The target was a putative ModE-family transcriptional regulator from Desulfonatronovibrionaceae, or possibly one domain of it.

Target sequence: MKSKYDVGLSVWLHTGSETIFCQGRALLLEGIEEHGSLRQAAKSLGMSYRAAWGKLKKTQDILGIDLVVLSGEQPRRYELTSRAREILNAFNSWRNRMKTIAGKEARELQELFKGAGPEK

Starting antibody Fv, numbered sequentially along each chain: VH: QVQLQQSGAELAKPGASVNLSCKASGYDVDYYEMHWVKQRPGQGLEWIGYIDFFKGYTSYNQQFKDKATLTADKSSSTAYMQLSRLTYEDSSVYYCARMEFGDSTPDSYLDVWGTGTTVTVSS VL: DVLMTQIPLSLPVSLGDQASISCRSSQNLVDSHGDNDLEWYLQKPGQSPKLLIYKASNRASGVPDRFSGSGSGTDFTLKISRVEAEDLGVYYCFQDYQDIYTFGSGTKLEIK

Modelled complex:
């Protein structure tokens, strides 16, 4: 049975005060894969080009890897590296599992809110 | 001060190629696109294409796909356009222009333009 | 490709007149965030183009209040409430909705 309420969840990885990877960056990588263009991916997300570029570069610098590459014949397009795809898939899988756990916790709370408990 | 300095006038024969340059100063080119625009004498503006300085992504107007080749060199902050197989129709002024982006918004516009490079194709 | 049609191609005016320039796009320029991806540029005689309006209605820095942009979707208008000599030149609309961009044909604002 689907819950009446959806669970909202925000998860991310960081080192010290620096964000390494989050849902925003996952969505940016998905947008790049869809559009083949960093500019169009940023635009589709309501994100400035400089902000999108900065977030991508930050993750690349911290991890010491490339996340995108120009690929194909003319016209060439941005594509995810295999390493970026692994990270994206792992992050999405992790986030989805955590949403499932949070959903189970909401069901328990919903039972408590329905007047179940010591008072009548 | 943000400036785009374009290379000097070119005189070429039909069938030849020319290389135009656009040197940027006063900003970090890594965060920007460079656009190229054609204007024939007494005519309107035609968008040719753009290149980013990040990894050299290009997008071209279909009419110019086999005419223009865009490249960029981060170390010299210079964008280049090669025009190949020149014809009399390629005699024009060619502008470079920077695409600026909003700080926190997806705004975009061509905020700084070069003064143009005149290419004259004649026998 | 997106076709941009400007009307009129030539607009003779007297100084102090109101001027109105239309731009029509072959497709809707409203992006996923509700913004109209249309700009207006002015090219004065012997000069490079300069930005006037972005996102259909926002004046660029230093652009006088007599310039205003309006419209949405496919139909856009640039108005000049009181034409001055420095406003003469060719006005271009420009769409940046997709990764391939298009200028309008231009409207020459000139003295009668």
């Amino acid at each position: 049975m689907k819950s009446k309420y959806d669970v909202g969840l925000s998860v991310w990885l960081h080192t010290g005060s620096e964000t390494i990877f989050c849902q925003g960056r996952a969505l940016l990588l998905e947008g790049i894969e869809e559009h083949g263009s960093l500019r169009q991916a940023a635009k589709s997300l309501g994100m400035s080009y400089r902000a999108a570029w900065g977030k991508l570069k930050k993750t690349q610098d911290i991890l010491g890897i490339d996340l995108v590459v120009l690929s194909g014949e003319q016209p060439r397009r941005y594509e995810l590296t295999s390493r970026a795809r692994e990270i994206l898939n792992a992050f999405n899988s992790w986030r989805n599992r955590m949403k499932t756990i949070a959903g189970k916790e909401a069901r328990e709370l919903q039972e408590l809110f329905k007047g179940a408990g010591p008072e009548k | 001060q943000v400036q785009l300095q374009q290379s000097g006038a070119e005189l070429a024969k039909p069938g030849a190629s020319v290389n135009l340059s656009c040197k940027a100063s006063g900003y970090d080119v890594d965060y920007y696109e460079m656009h190229w625009v054609k204007q024939r004498p007494g005519q309107g503006l035609e968008w040719i294409g753009y290149i980013d300085f990040f990894k050299g992504y290009t997008s071209y107007n279909q009419q110019f796909k086999d005419k223009a080749t865009l490249t960029a060199d981060k170390s010299s902050s210079t964008a280049y356009m090669q025009l190949s197989r020149l014809t009399y129709e390629d005699s024009s002024v060619y502008y470079c222009a920077r695409m600026e982006f909003g700080d926190s918004t997806p705004d975009s516009y061509l905020d700084v333009w070069g003064t143009g490079t005149t290419v004259t194709v004649s026998s | 490709d997106v076709l941009m049609t400007q009307i009129p191609l030539s607009l003779p005016v007297s100084l102090g007149d109101q001027a109105s320039i239309s731009c029509r796009s072959s497709q809707n320029l409203v992006d996923s965030h509700g913004d109209n991806d249309l700009e207006w540029y002015l090219q004065k005689p012997g000069q490079s183009p300069k930005l006037l309006i972005y996102k259909a209605s926002n004046r660029a820095s230093g652009v006088p209040d007599r310039f205003s942009g309006s419209g949405s979707g496919t139909d856009f208008t640039l108005k000049i409430s009181r034409v001055e000599a420095e406003d003469l030149g060719v006005y271009y609309c420009f769409q940046d909705y997709q990764d391939i961009y298009t200028f309008g044909s231009g409207t020459k604002l000139e003295i009668k």

All structures and outcomes here were computed rather than measured, with changes in binding reflecting how a structure prediction model rated each variant's interface.

The first design made two substitutions in light-chain CDR-L3, D to E at position 96 and D to L at position 99. D96 had formed a salt bridge with target R39 and a backbone hydrogen bond to K43, while D99 only grazed target S37 and Q40. It scored far below the parent, the starting Fv. No reliable pose emerged, and either substitution could have been responsible.

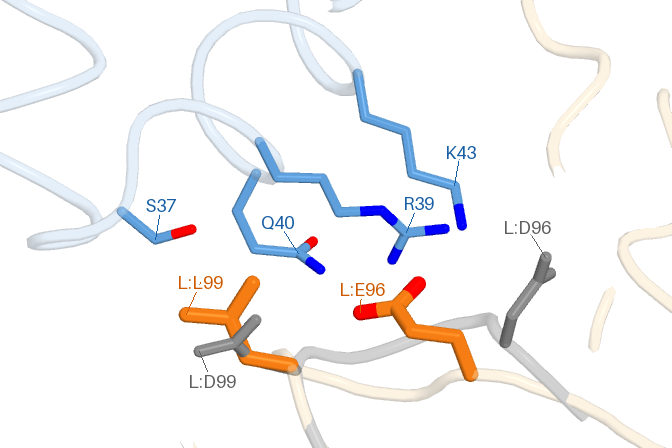
Light-chain D to E at 96 and D to L at 99, laid onto the parent's pose near target S37, R39, Q40 and K43, with old side chains gray, new ones orange and target residues blue. In every panel, a dashed line is a polar contact in that particular model; only those that persist from model to model count as bonds in the text.

Next came D to A at light-chain position 99 alone, removing the carboxylate beside target S37 and Q40. This too scored far below the parent and could not be docked with confidence. Such slight contacts did not explain the loss; the aspartate may have shaped the loop or complemented this basic face of the target.

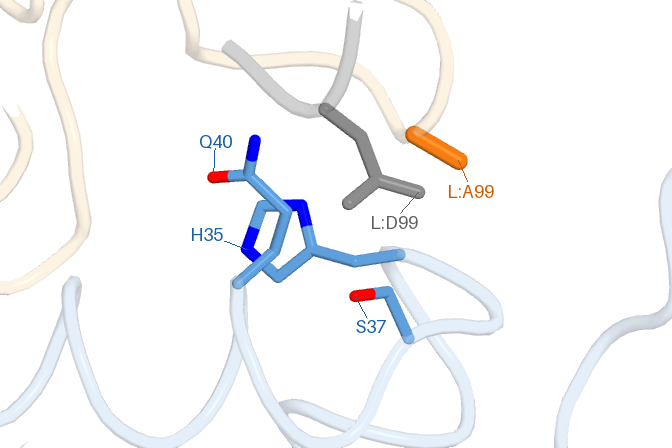
Light-chain D to A at 99, with target H35, S37 and Q40.

The third design paired D to G at light-chain position 99 with F to L at heavy-chain position 54, in CDR-H2. F54 had nestled against target W53, L56, V68 and Y78. The pair fell far below the parent, with no dependable pose. Leucine might have underfilled that hydrophobic patch, but losing D99 had already been damaging by itself.

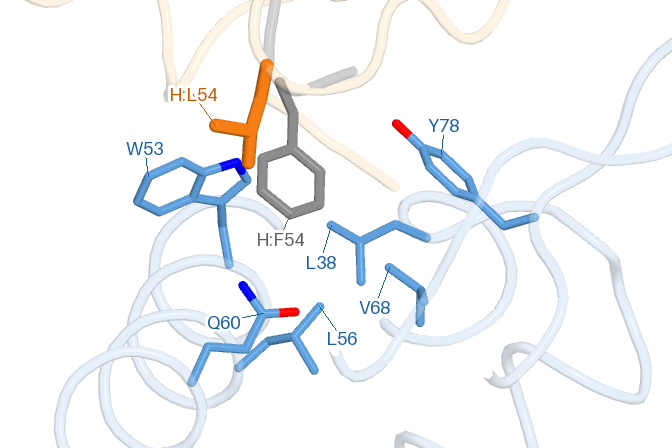
Heavy-chain F to L at 54, laid onto the parent's pose among target L38, W53, L56, V68 and Y78.

In CDR-L1, D to K at light-chain position 37 reversed the charge of a residue that had been salt-bridged to target K43. The score dropped far below the parent's. The binding mode became uncertain, plausibly because an attractive pair had turned into two lysines facing each other.

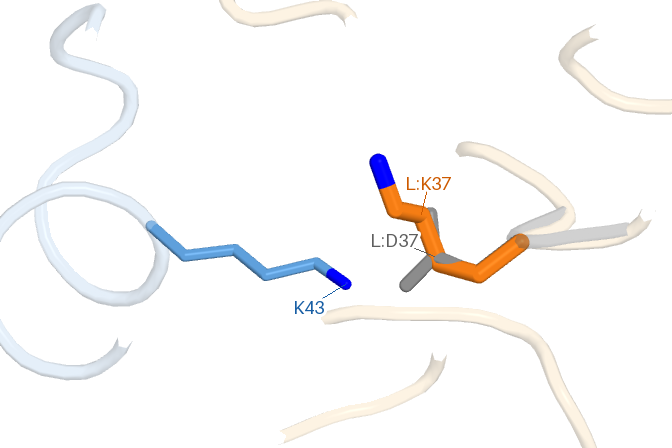
Light-chain D to K at 37, laid onto the parent's pose beside target K43.

Y to V at heavy-chain position 57 replaced a CDR-H2 ring that had rested on target S37, L70 and Y78. This design came in far below the parent and had no convincing pose. Valine probably lacked the reach and broad face needed to cover those residues.

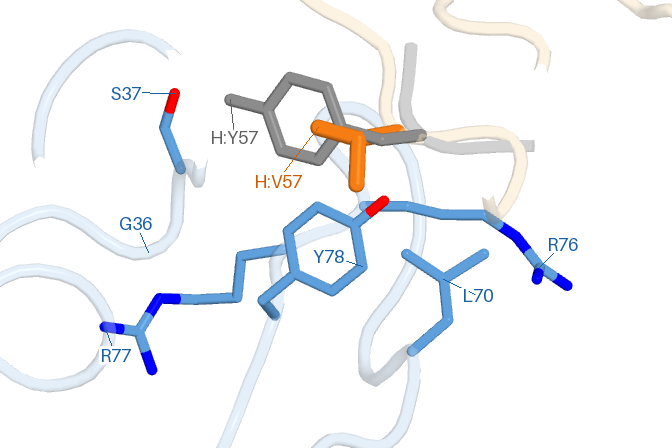
Heavy-chain Y to V at 57, near target S37, L70, R77 and Y78.

The sixth design combined F to W at heavy-chain position 54, in the hydrophobic patch by target W53, with H to E at light-chain position 33. H33, in CDR-L1, had hydrogen-bonded to the backbone of target K43, S44 and G46 and leaned on L45 and G46. It scored far below the parent, again without a trustworthy pose. Tryptophan may have crowded the patch, or glutamate may have been repelled by carbonyls at the end of the target helix.

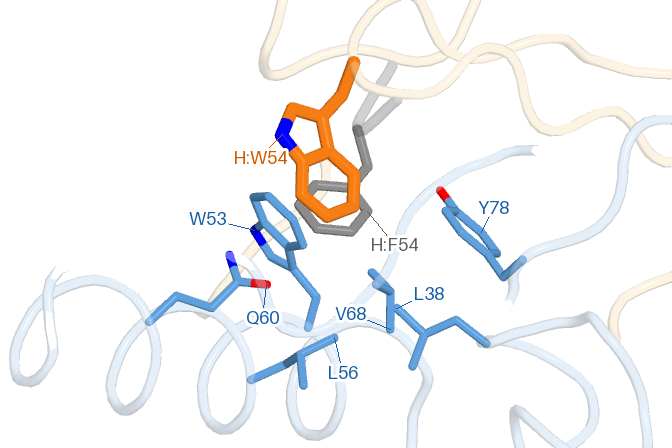
Heavy-chain F to W at 54, among target L38, W53, L56, V68 and Y78.

Two heavy-chain acids were then lengthened, D to E at position 30 in CDR-H1 and D to E at position 103 in CDR-H3. D30 had packed against target W53 and made a backbone hydrogen bond to it; D103 had a backbone hydrogen bond to target S48 and a salt bridge with R50. The design scored above the parent and replaced it. E30 kept the W53 contacts and reached target K57 for a new salt bridge, while E103 held S48 but lost the R50 bridge. Light-chain K55 also no longer sat close to the like-charged target K43. The added reach at 30 was a plausible cause, though it was never tested alone.

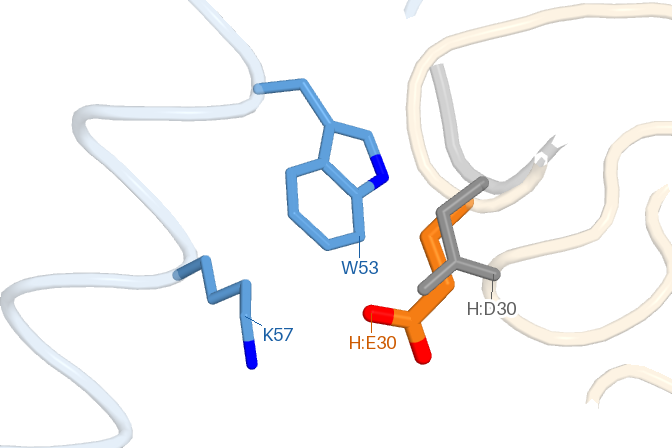
Heavy-chain D to E at 30, with target W53 and K57.

The eighth design introduced Y to E at heavy-chain position 31 and Y to D at light-chain position 101. The CDR-H1 tyrosine had lain against target R50 and W53, and the CDR-L3 tyrosine had hydrogen-bonded to target R39. The result was above the parent, and both substitutions were kept. E31 preserved the packing, and D101 formed a salt bridge with R39. That arginine changed partners, gaining heavy-chain H35 and Y50 and light-chain Q98, while losing heavy-chain F101 and S108 and its bridge to light-chain D96. Acids near two arginines probably improved charge complementarity.

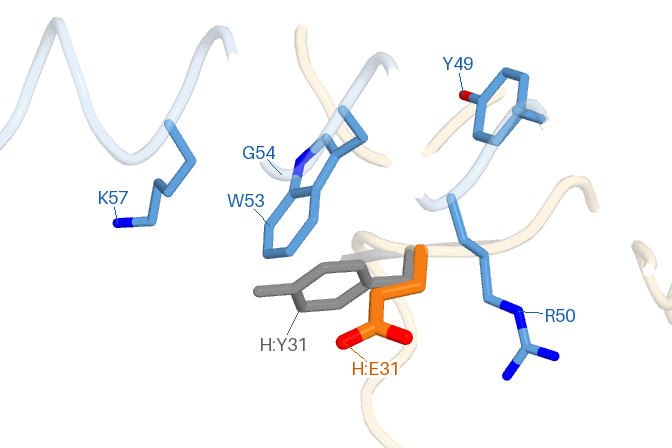
Heavy-chain Y to E at 31, near target Y49, R50, W53 and K57.

Three substitutions followed: E to D at heavy-chain position 31, D to Y at heavy-chain position 52, and H to L at light-chain position 33. E31 had touched target R50 and W53, D52 in CDR-H2 had hydrogen-bonded to and packed against target Y78, and H33 had bonded to the backbone around target G46. Together they scored far below the parent. With no credible pose, the shorter acid, the bulky ring and the loss of a polar side chain all remained suspects.

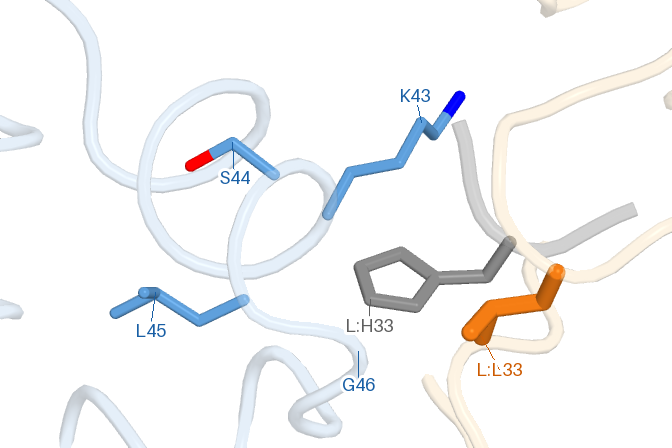
Light-chain H to L at 33, laid onto the parent's pose beside target K43, S44, L45 and G46.

K to I at heavy-chain position 55 changed a CDR-H2 lysine that had salt-bridged target D66, packed against Y78 and made a backbone hydrogen bond to it. This design scored above the parent and took its place. I55 lay across target V68, V69, L70 and Y78, suggesting that covering these hydrophobic strand residues was worth more than the salt bridge. Elsewhere, heavy-chain E30 regained a K57 bridge that had lapsed and light-chain Q98 met target Q40, while heavy-chain E31 and H35 lost contacts with R50 and R39, respectively.

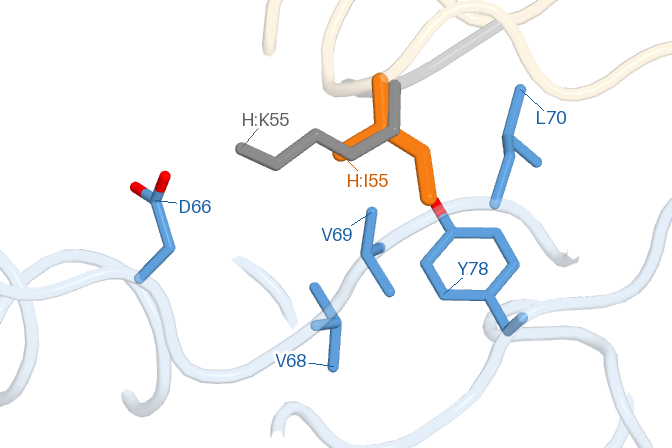
Heavy-chain K to I at 55, with target D66, V68, V69, L70 and Y78.

The eleventh design made Y to W at heavy-chain position 32, in CDR-H1, and F to L at heavy-chain position 101, in CDR-H3. Both rings had packed against target R50, and F101 also against Y49. It landed far below the parent. W32 found no stable contact, L101 kept only Y49, and light-chain D99 came away from target Q40. Stripping both rings from R50 was the likely cost, since arginine stacks well on suitably placed aromatics.

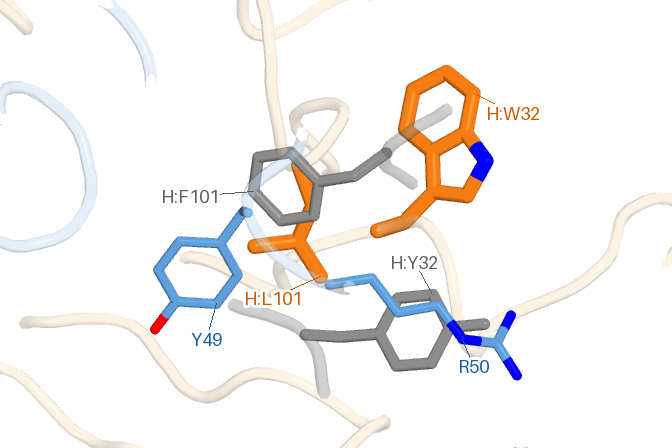
Heavy-chain Y to W at 32 and F to L at 101, with target Y49 and R50.

Another design changed Y to I at position 32, Y to H at position 57 and T to I at position 105, all in the heavy chain. Y32 had contacted target R50, Y57 had covered S37, L70 and Y78, and T105 in CDR-H3 had only brushed S48. Its score was far below the parent's. I32 made no lasting contact, H57 lost S37, and I105 stayed marginal. Heavy-chain F101 also left R50, although E31 returned to it, and E30 lost its hydrogen bond to W53. The two tyrosines seemed the likelier losses, though neither was isolated here.

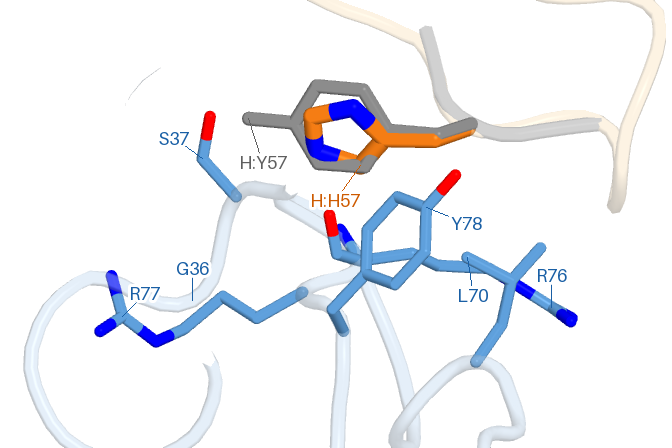
Heavy-chain Y to H at 57, near target S37, L70, R77 and Y78.

The next combined H to W at heavy-chain position 35, E to D at heavy-chain position 100 and H to Y at light-chain position 33. H35 in CDR-H1 had scarcely reached target R39, E100 in CDR-H3 had salt-bridged R50, and H33 by now only packed against G46. This scored far below the parent. W35 remained peripheral, D100 barely reached R50, and Y33 added a hydrogen bond to the G46 backbone. Despite some new heavy-chain contacts, light-chain D96 and Y97 lost their backbone hydrogen bonds to target K43, and heavy-chain Y50 left R39. The larger rings may have displaced the antibody from that helix.

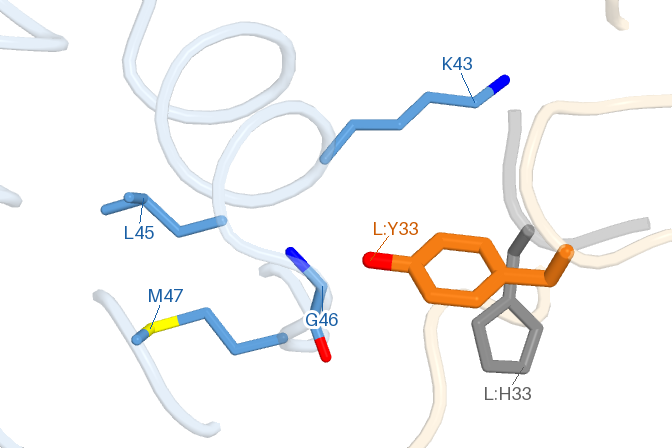
Light-chain H to Y at 33, with the parent laid onto the new pose near target K43, L45, G46 and M47.

The fourteenth design carried E to F at heavy-chain position 100, P to T at heavy-chain position 106 and H to K at light-chain position 33. E100 had bridged to target R50, P106 in CDR-H3 had skimmed G46, M47 and S48, and H33 had rested on G46. It scored above the parent, and all three were retained. F100 had no persistent target contact, T106 packed against M47, and K33 stayed on G46. Heavy-chain F101 gained a backbone hydrogen bond to R50, while light-chain Q98 lost Q40. Removing the proline may have let CDR-H3 settle. The E100 bridge was dispensable here, so its loss alone was unlikely to explain the previous result.

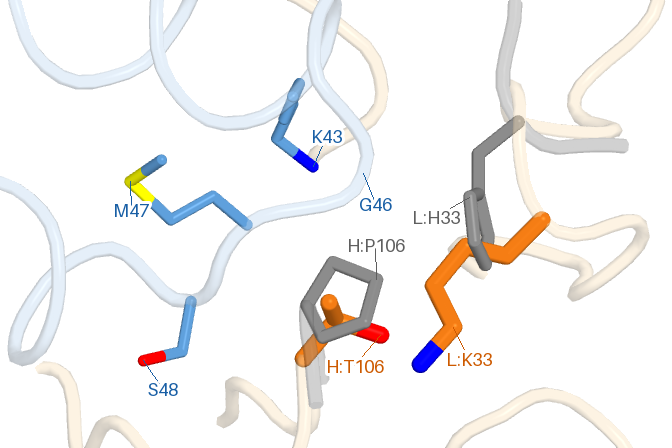
Heavy-chain P to T at 106 and light-chain H to K at 33, near target K43, G46, M47 and S48.

That design was the best overall, scoring far above the starting Fv with a confidently predicted interface. It carried heavy-chain E30, E31, I55, F100, E103 and T106, and light-chain K33 and D101.

Final sequences: VH: QVQLQQSGAELAKPGASVNLSCKASGYDVEEYEMHWVKQRPGQGLEWIGYIDFFIGYTSYNQQFKDKATLTADKSSSTAYMQLSRLTYEDSSVYYCARMFFGESTTDSYLDVWGTGTTVTVSS VL: DVLMTQIPLSLPVSLGDQASISCRSSQNLVDSKGDNDLEWYLQKPGQSPKLLIYKASNRASGVPDRFSGSGSGTDFTLKISRVEAEDLGVYYCFQDYQDIDTFGSGTKLEIK

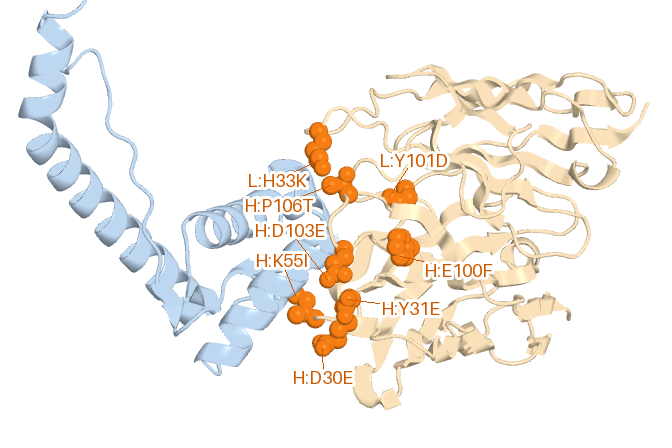
The final complex, with the target pale blue, the antibody pale orange and the side chains that differ from the start as orange spheres.

The predictions favored acids facing the target's basic helices: heavy-chain E30 at K57, heavy-chain E31 at R50, heavy-chain E33 and light-chain D101 at R39, and light-chain D37 at K43. They also favored heavy-chain Y32 and F101 around target R50, and a hydrophobic CDR-H2, with F54, I55 and Y57 covering target W53 and the strand residues V68 to L70 and Y78. The clearest things to avoid, each shown by a single substitution, were a positive charge opposite target K43, a small side chain at heavy-chain 57, and removal of the light-chain D99 carboxylate, which ended up hydrogen-bonded to target S37. The preferences for F54, Y32 and F101, like every gain except I55, rested on combined substitutions and were less certain.